# A Nanobody Against the Helical Face of a GCN5-Related N-Acetyltransferase

The target is a GCN5-related N-acetyltransferase from Chloroflexota, a member of a family that transfers acetyl groups from acetyl-CoA. The site poses a mixed chemical problem. Greasy residues (I13, P14, V17, I18, P29, A35) lie close to acidic ones (D30, D34, E36), so a binder must bury nonpolar surface while also answering negative charge.

Target sequence: MTIVVVQTRPEHIPQLVIHQQVCFPHLHPDDHFDAENFANHLRLFPEGQHVALDGDRVVGQSSTFRISGEKVFHHHTFEEIVDHGNFGNHDPAGEWLYGADMSVHPDYRGRGISRMLYDARKALIRRLGLKGMVAGGMLPGYAAYRDQMTVEEYVDAVVAGRLTDPTLTPQLRNGFTVRGIIYNHIRDSNMPHAALIVWEP

The starting binder is a nanobody, a single antibody domain with three variable loops (CDR1 to CDR3) on a conserved framework. Its residues are numbered sequentially along the chain.

Starting design: QVQLVESGGGLVQPGGSLRLSCAASGFTFSDYSMNWYRQVPGQGLEWVTSIWSDGETFYADSVKGRFTVSRDNPKSTVSLQMNSLKPEDTGVYYCMAKHHKNPGIRHWGQGTQVTVSS

In the starting model, the binder's framework residues Y37, L45, W47 and W108 cover the target's P14, V17, I18 and P29. CDR2 residues W52 and F58 lie against the helix around A35. In CDR3, K98 forms salt bridges with D34 and E36, and R106 forms one with D30. S33 in CDR1 hydrogen-bonds to E36.

Structures and outcomes alike are computed: each effect is a structure prediction model's judgment of the interface, with no experiment behind it. Each design below is compared with the running best.

## 1. F58V

The first design carried one mutation in CDR2, F58V, and its predicted binding was improved. F58 had packed against the target's I13, P14 and A35; V58 kept P14 and A35 but gave up I13. K98 also lost its packing on D34. The smaller side chain may simply have fitted well enough here, though the listed contacts shrank and do not explain the gain. V58 was carried forward.

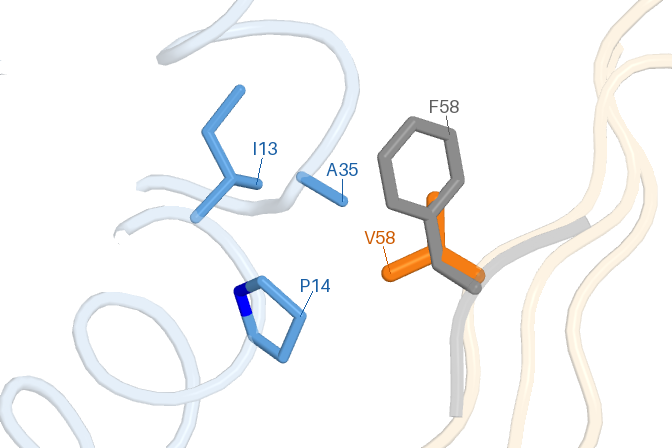
Close-up of F58V, with the old side chain in gray, the new one in orange and target residues I13, P14 and A35 in blue. Here and below, any dashes link polar atoms that lie close in one sampled model; the description keeps to bonds found in a majority of the models.

## 2. K98H/H100N/R106L

This design changed three CDR3 positions: K98H, H100N and R106L. It was predicted to bind far worse, and the running best stood. K98 had bridged D34 and E36, R106 had bridged D30 and hydrogen-bonded to its backbone, and H100 had only grazed E36 and N86. The model could not place the variant with confidence, so there are no new contacts to compare. A likely factor is the loss of positive charge opposite three acids, since leucine is neutral and histidine mostly so.

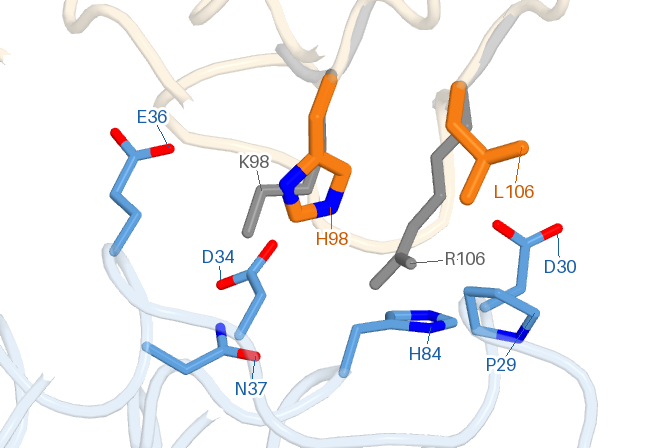
Close-up of K98H and R106L, laid onto the earlier design's pose, near target residues D30, D34 and E36.

## 3. S33D/Y59F/R106M

Here S33D in CDR1 joined Y59F in CDR2 and R106M in CDR3. The result was expected to be a much weaker binder and was set aside. S33 had hydrogen-bonded to E36, Y59 had made slight contact with P14, and R106 had held D30. No reliable placement emerged for the variant. Aspartate at 33 would probably set one negative charge against another at E36, while methionine cannot replace arginine's charge; the two effects cannot be separated.

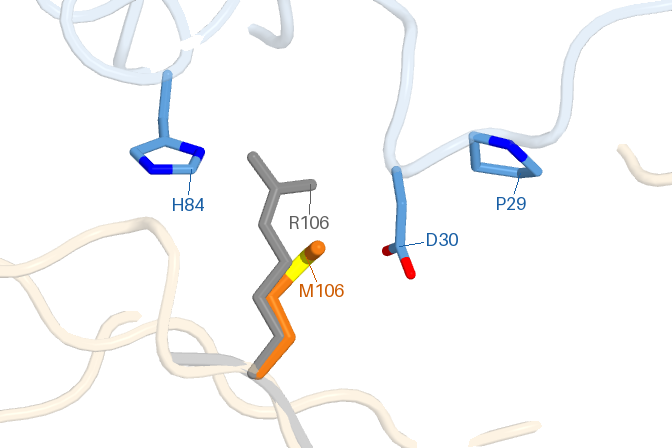
Close-up of R106M, laid onto the earlier design's pose, near target residues P29, D30 and H84.

## 4. E56L

A single CDR2 mutation, E56L, was tried next. It was predicted to diminish binding severely, so E56 stayed. This residue had no steady contact with the target, and the variant's pose was too uncertain to read. The contacts therefore offer no explanation, but the result shows that a residue outside the contact list can still matter to the prediction.

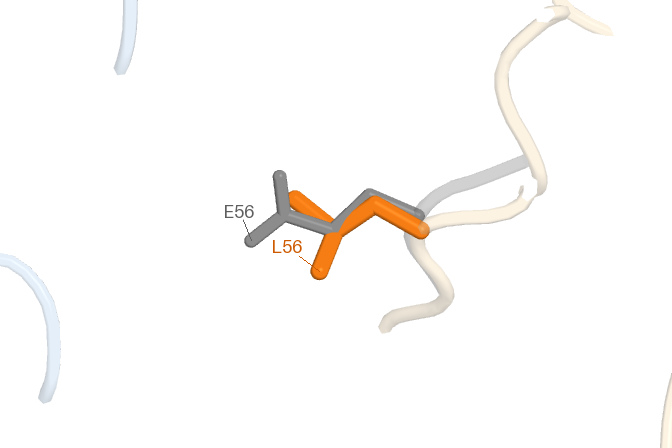
Close-up of E56L, laid onto the earlier design's pose, with no target residue close enough to be drawn.

## 5. S33Y/Y59W/R106K

This design combined S33Y, Y59W and R106K. Predicted binding was sharply reduced, and none of the three was kept. The starting contacts were those of S33 with E36, Y59 lightly with P14, and R106 with D30; the variant again lacked a trustworthy pose. Lysine keeps the positive charge at 106, so loss of charge cannot be the reason. The added bulk at 33 and 59 may have been, though the design does not isolate it.

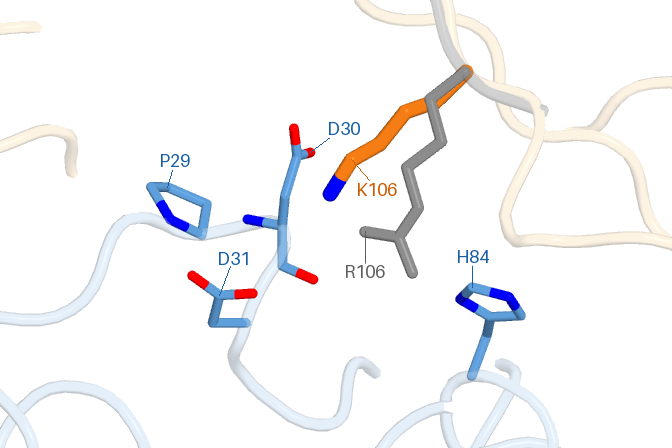
Close-up of R106K, laid onto the earlier design's pose, near target residues P29, D30 and D31.

## 6. K98Y/H100Y/G104E

Three CDR3 mutations came together: K98Y, H100Y and G104E. The design was predicted to bind far worse than the running best, which remained in place. K98 had supplied the salt bridges to D34 and E36, while H100 and G104 had made only marginal contact, G104 with H84. The model settled on no dependable arrangement. Tyrosine can offer a hydroxyl but not a positive charge, which probably suits this acidic patch less well than lysine.

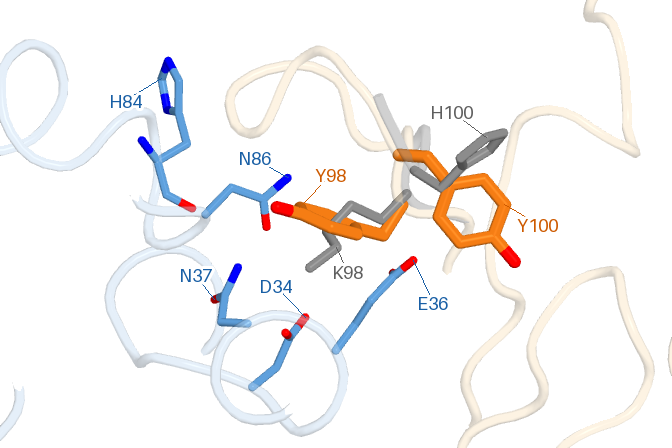
Close-up of K98Y and H100Y, laid onto the earlier design's pose, near target residues D34, E36 and N86.

## 7. Y59W/H100Y/R106Q

Y59W in CDR2 was paired with H100Y and R106Q in CDR3. This was expected to be a far weaker binder, and the running best was unchanged. Y59 and H100 had been peripheral, whereas R106 had gripped D30 by charge, packing and a hydrogen bond to its backbone. The new interface could not be modelled confidently. Glutamine is polar but uncharged, so it could not restore the salt bridge, a plausible part of the loss.

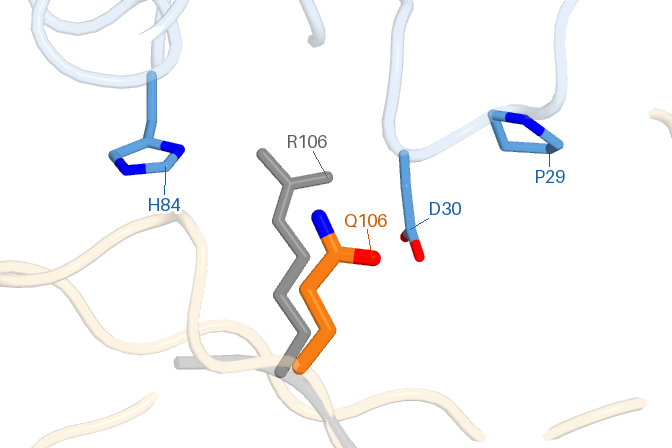
Close-up of R106Q, laid onto the earlier design's pose, near target residues P29, D30 and H84.

## 8. W52L/H100S

This design joined W52L in CDR2 to H100S in CDR3. The pair was predicted to boost binding, and both mutations were carried forward. W52 had packed on E36 and A39; L52 kept only E36. H100 had scarcely met the target, but S100 hydrogen-bonded to E36, and its backbone hydrogen-bonded to N86. The new polar contacts at 100 may account for the gain, but the two mutations were not tested apart.

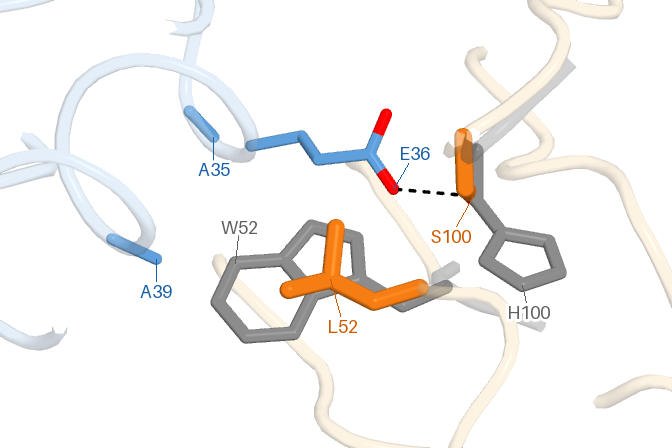
Close-up of W52L and H100S near target residues A35, E36 and A39.

## 9. L52I/Y59L/R106L

L52I and Y59L in CDR2 were combined with R106L in CDR3. Predicted binding was greatly reduced, and the design was dropped. This time the pose was clear. I52 packed on A35 as well as E36, and L59 still made slight contact with P14. L106 packed on D30 but lost the salt bridge and hydrogen bond. Around E36, S53 gained hydrogen bonds, while those from S33 and S100 and the salt bridge from K98 disappeared. Extra nonpolar contact probably did not repay the lost polar ones.

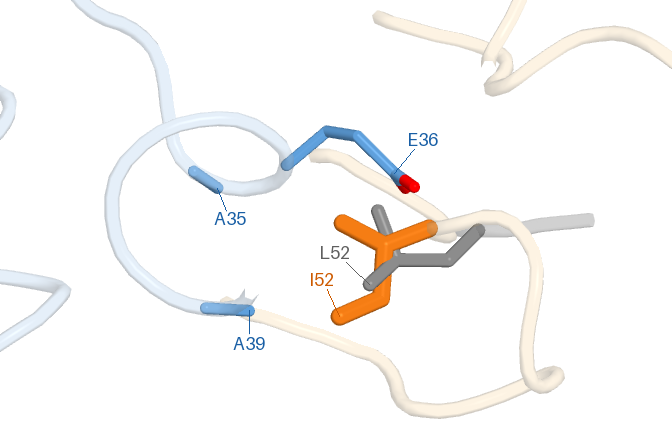
Close-up of L52I near target residues A35, E36 and A39.

## 10. S50F/G104N/R106I

The next combination was S50F in CDR2 with G104N and R106I in CDR3. It was predicted to bind much worse, and the running best held. S50 had lightly touched A35 and G104 had lightly touched H84, while R106 had engaged D30 in earnest. The variant could not be positioned reliably. Isoleucine, being nonpolar, cannot answer D30's charge, which likely contributed, though the bulk of F50 cannot be ruled out.

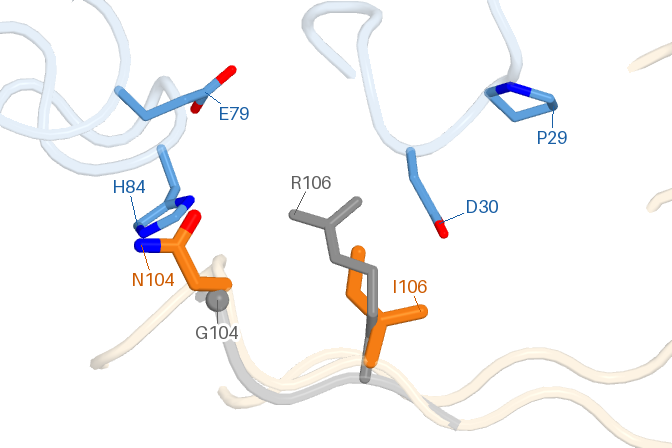
Close-up of R106I and G104N, laid onto the earlier design's pose, near target residues P29, D30 and H84.

## 11. S50D/L52I

Two CDR2 mutations, S50D and L52I, were tried together. The design was expected to be a far weaker binder, and neither was adopted. S50 had sat at the margin of A35, and L52 had packed on E36. No firm pose was available for the replacement. A new negative charge at 50, near the acidic D34 and E36, may have been unfavorable.

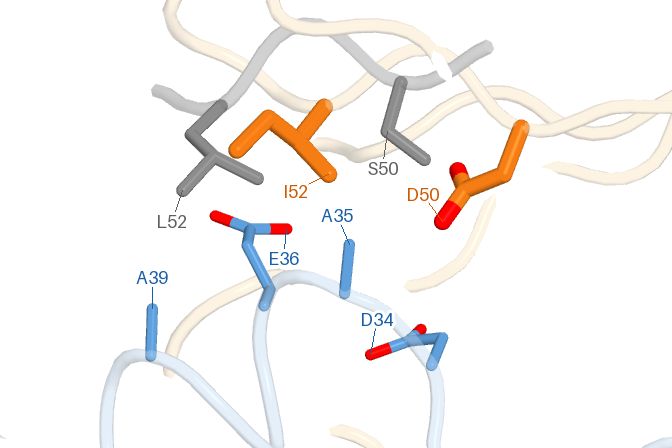
Close-up of L52I and S50D near target residues D34, A35 and E36.

## 12. S50P

S50P was then tested alone. Predicted binding fell steeply, and S50 was retained. Because serine had made only slight contact with A35 and the variant had no confident placement, the contacts do not explain so large a loss.

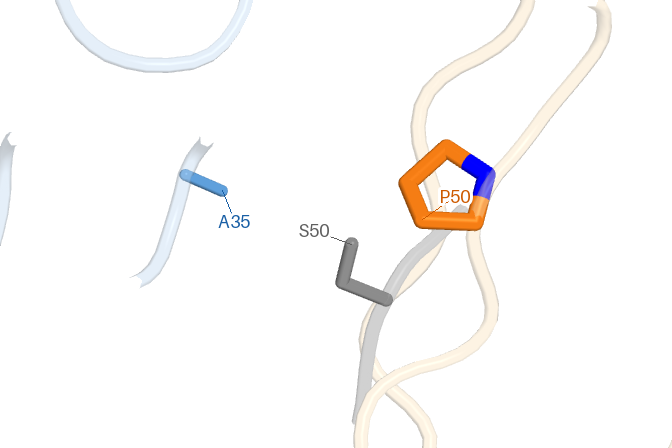
Close-up of S50P near target residue A35.

## 13. T57K/V58F/G104A

This design brought together T57K and V58F in CDR2 and G104A in CDR3. It was predicted to bind better, and all three were carried forward, returning phenylalanine to position 58. F58 regained I13 alongside P14 and A35. A104 packed on H84, which G104 had hardly reached, and K98 packed on E36. K57, like T57, had no steady target contact. The added nonpolar contact at 58 and 104 may have helped, but the share due to each mutation is unknown.

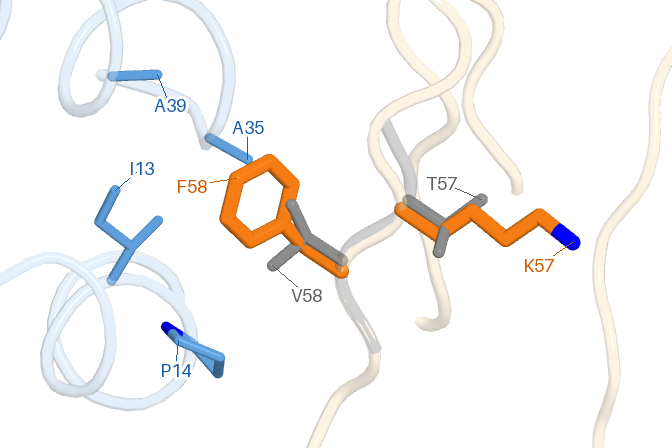
Close-up of V58F and T57K near target residues I13, P14 and A35.

## 14. F58Y/R106H

F58Y in CDR2 was combined with R106H in CDR3. This design was predicted to bind worse, a plain loss though not among the largest, and the running best stayed. Y58 kept the packing on I13, P14 and A35. H106 still packed on D30 and hydrogen-bonded to it, but the salt bridge was gone. K98 shifted too, gaining packing on D34 and a hydrogen bond to N37 while losing its contacts with E36. The weaker charge pairing probably mattered more than position 58, where packing was unchanged.

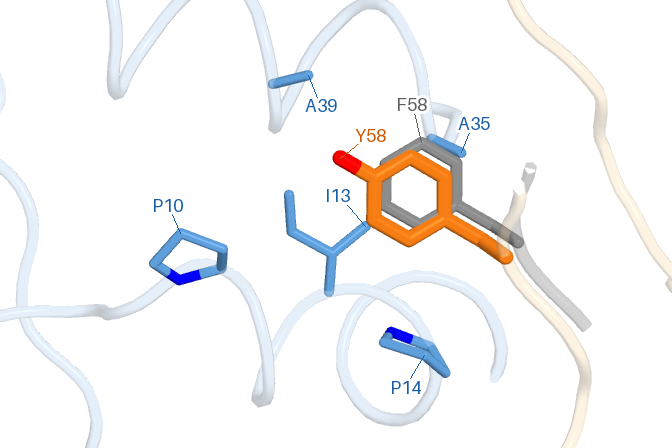
Close-up of F58Y near target residues I13, P14 and A35.

## 15. S33W

The last design carried S33W alone, in CDR1. It was predicted to diminish binding greatly and was not kept. S33 had hydrogen-bonded to E36; W33 packed on it instead, and N35 gained a hydrogen bond there. In exchange, K98 lost its salt bridge with E36, and S100 lost its hydrogen bonds to E36 and N86. The large indole probably crowded out a well-matched polar cluster.

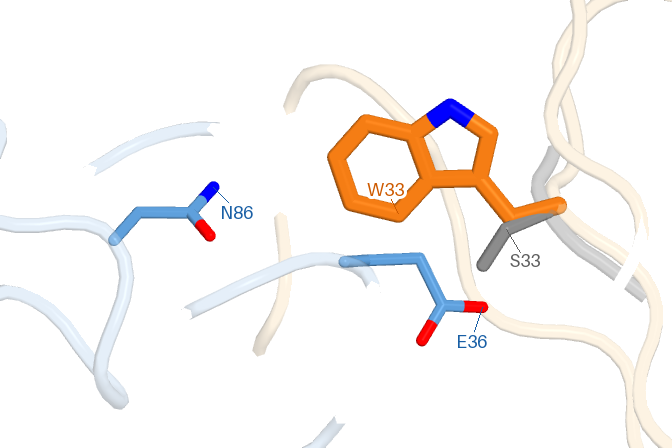
Close-up of S33W near target residues E36 and N86.

## The best design and what the target wants

The overall best was the design from the thirteenth trial. It differs from the start by W52L, T57K, H100S and G104A, and is predicted to be a far stronger binder than the starting design.

Final design: QVQLVESGGGLVQPGGSLRLSCAASGFTFSDYSMNWYRQVPGQGLEWVTSILSDGEKFYADSVKGRFTVSRDNPKSTVSLQMNSLKPEDTGVYYCMAKHSKNPAIRHWGQGTQVTVSS

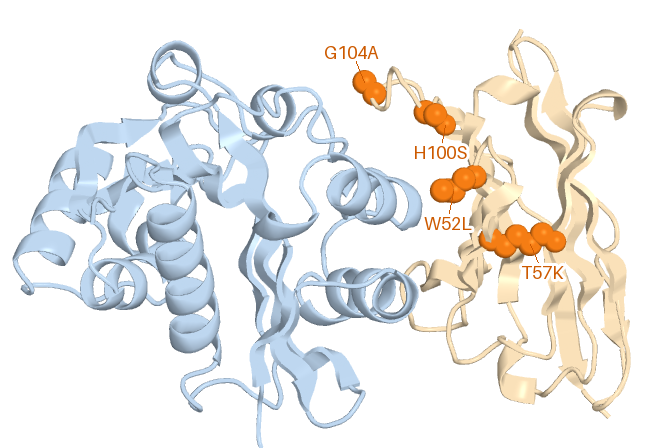
The whole final complex, with the target in pale blue, the binder in pale orange and the side chains that differ from the start as orange spheres.

The predictions favor a binder that meets the acids with positive charge and small polar groups, and the greasy helix with nonpolar side chains. K98 should stay lysine, facing D34 and E36. R106 should stay arginine at D30: every replacement, even lysine, came in a losing design, though never alone. Position 33 favors small, uncharged serine; tryptophan failed there by itself, and aspartate and tyrosine failed in company.

At 58, a nonpolar side chain suits I13, P14 and A35. Both valine and phenylalanine appeared in improved designs, so the preference between them depends on the surroundings. Leucine at 52, serine at 100 and alanine at 104 are favored only as parts of winning combinations. Y59 is best left alone, with the same doubt, since its replacements were always accompanied.

What to avoid is new negative charge near E36, bulk at 33, and the assumption that residues with little contact are free to change. E56L and S50P each cost a great deal alone, for reasons the contacts do not show.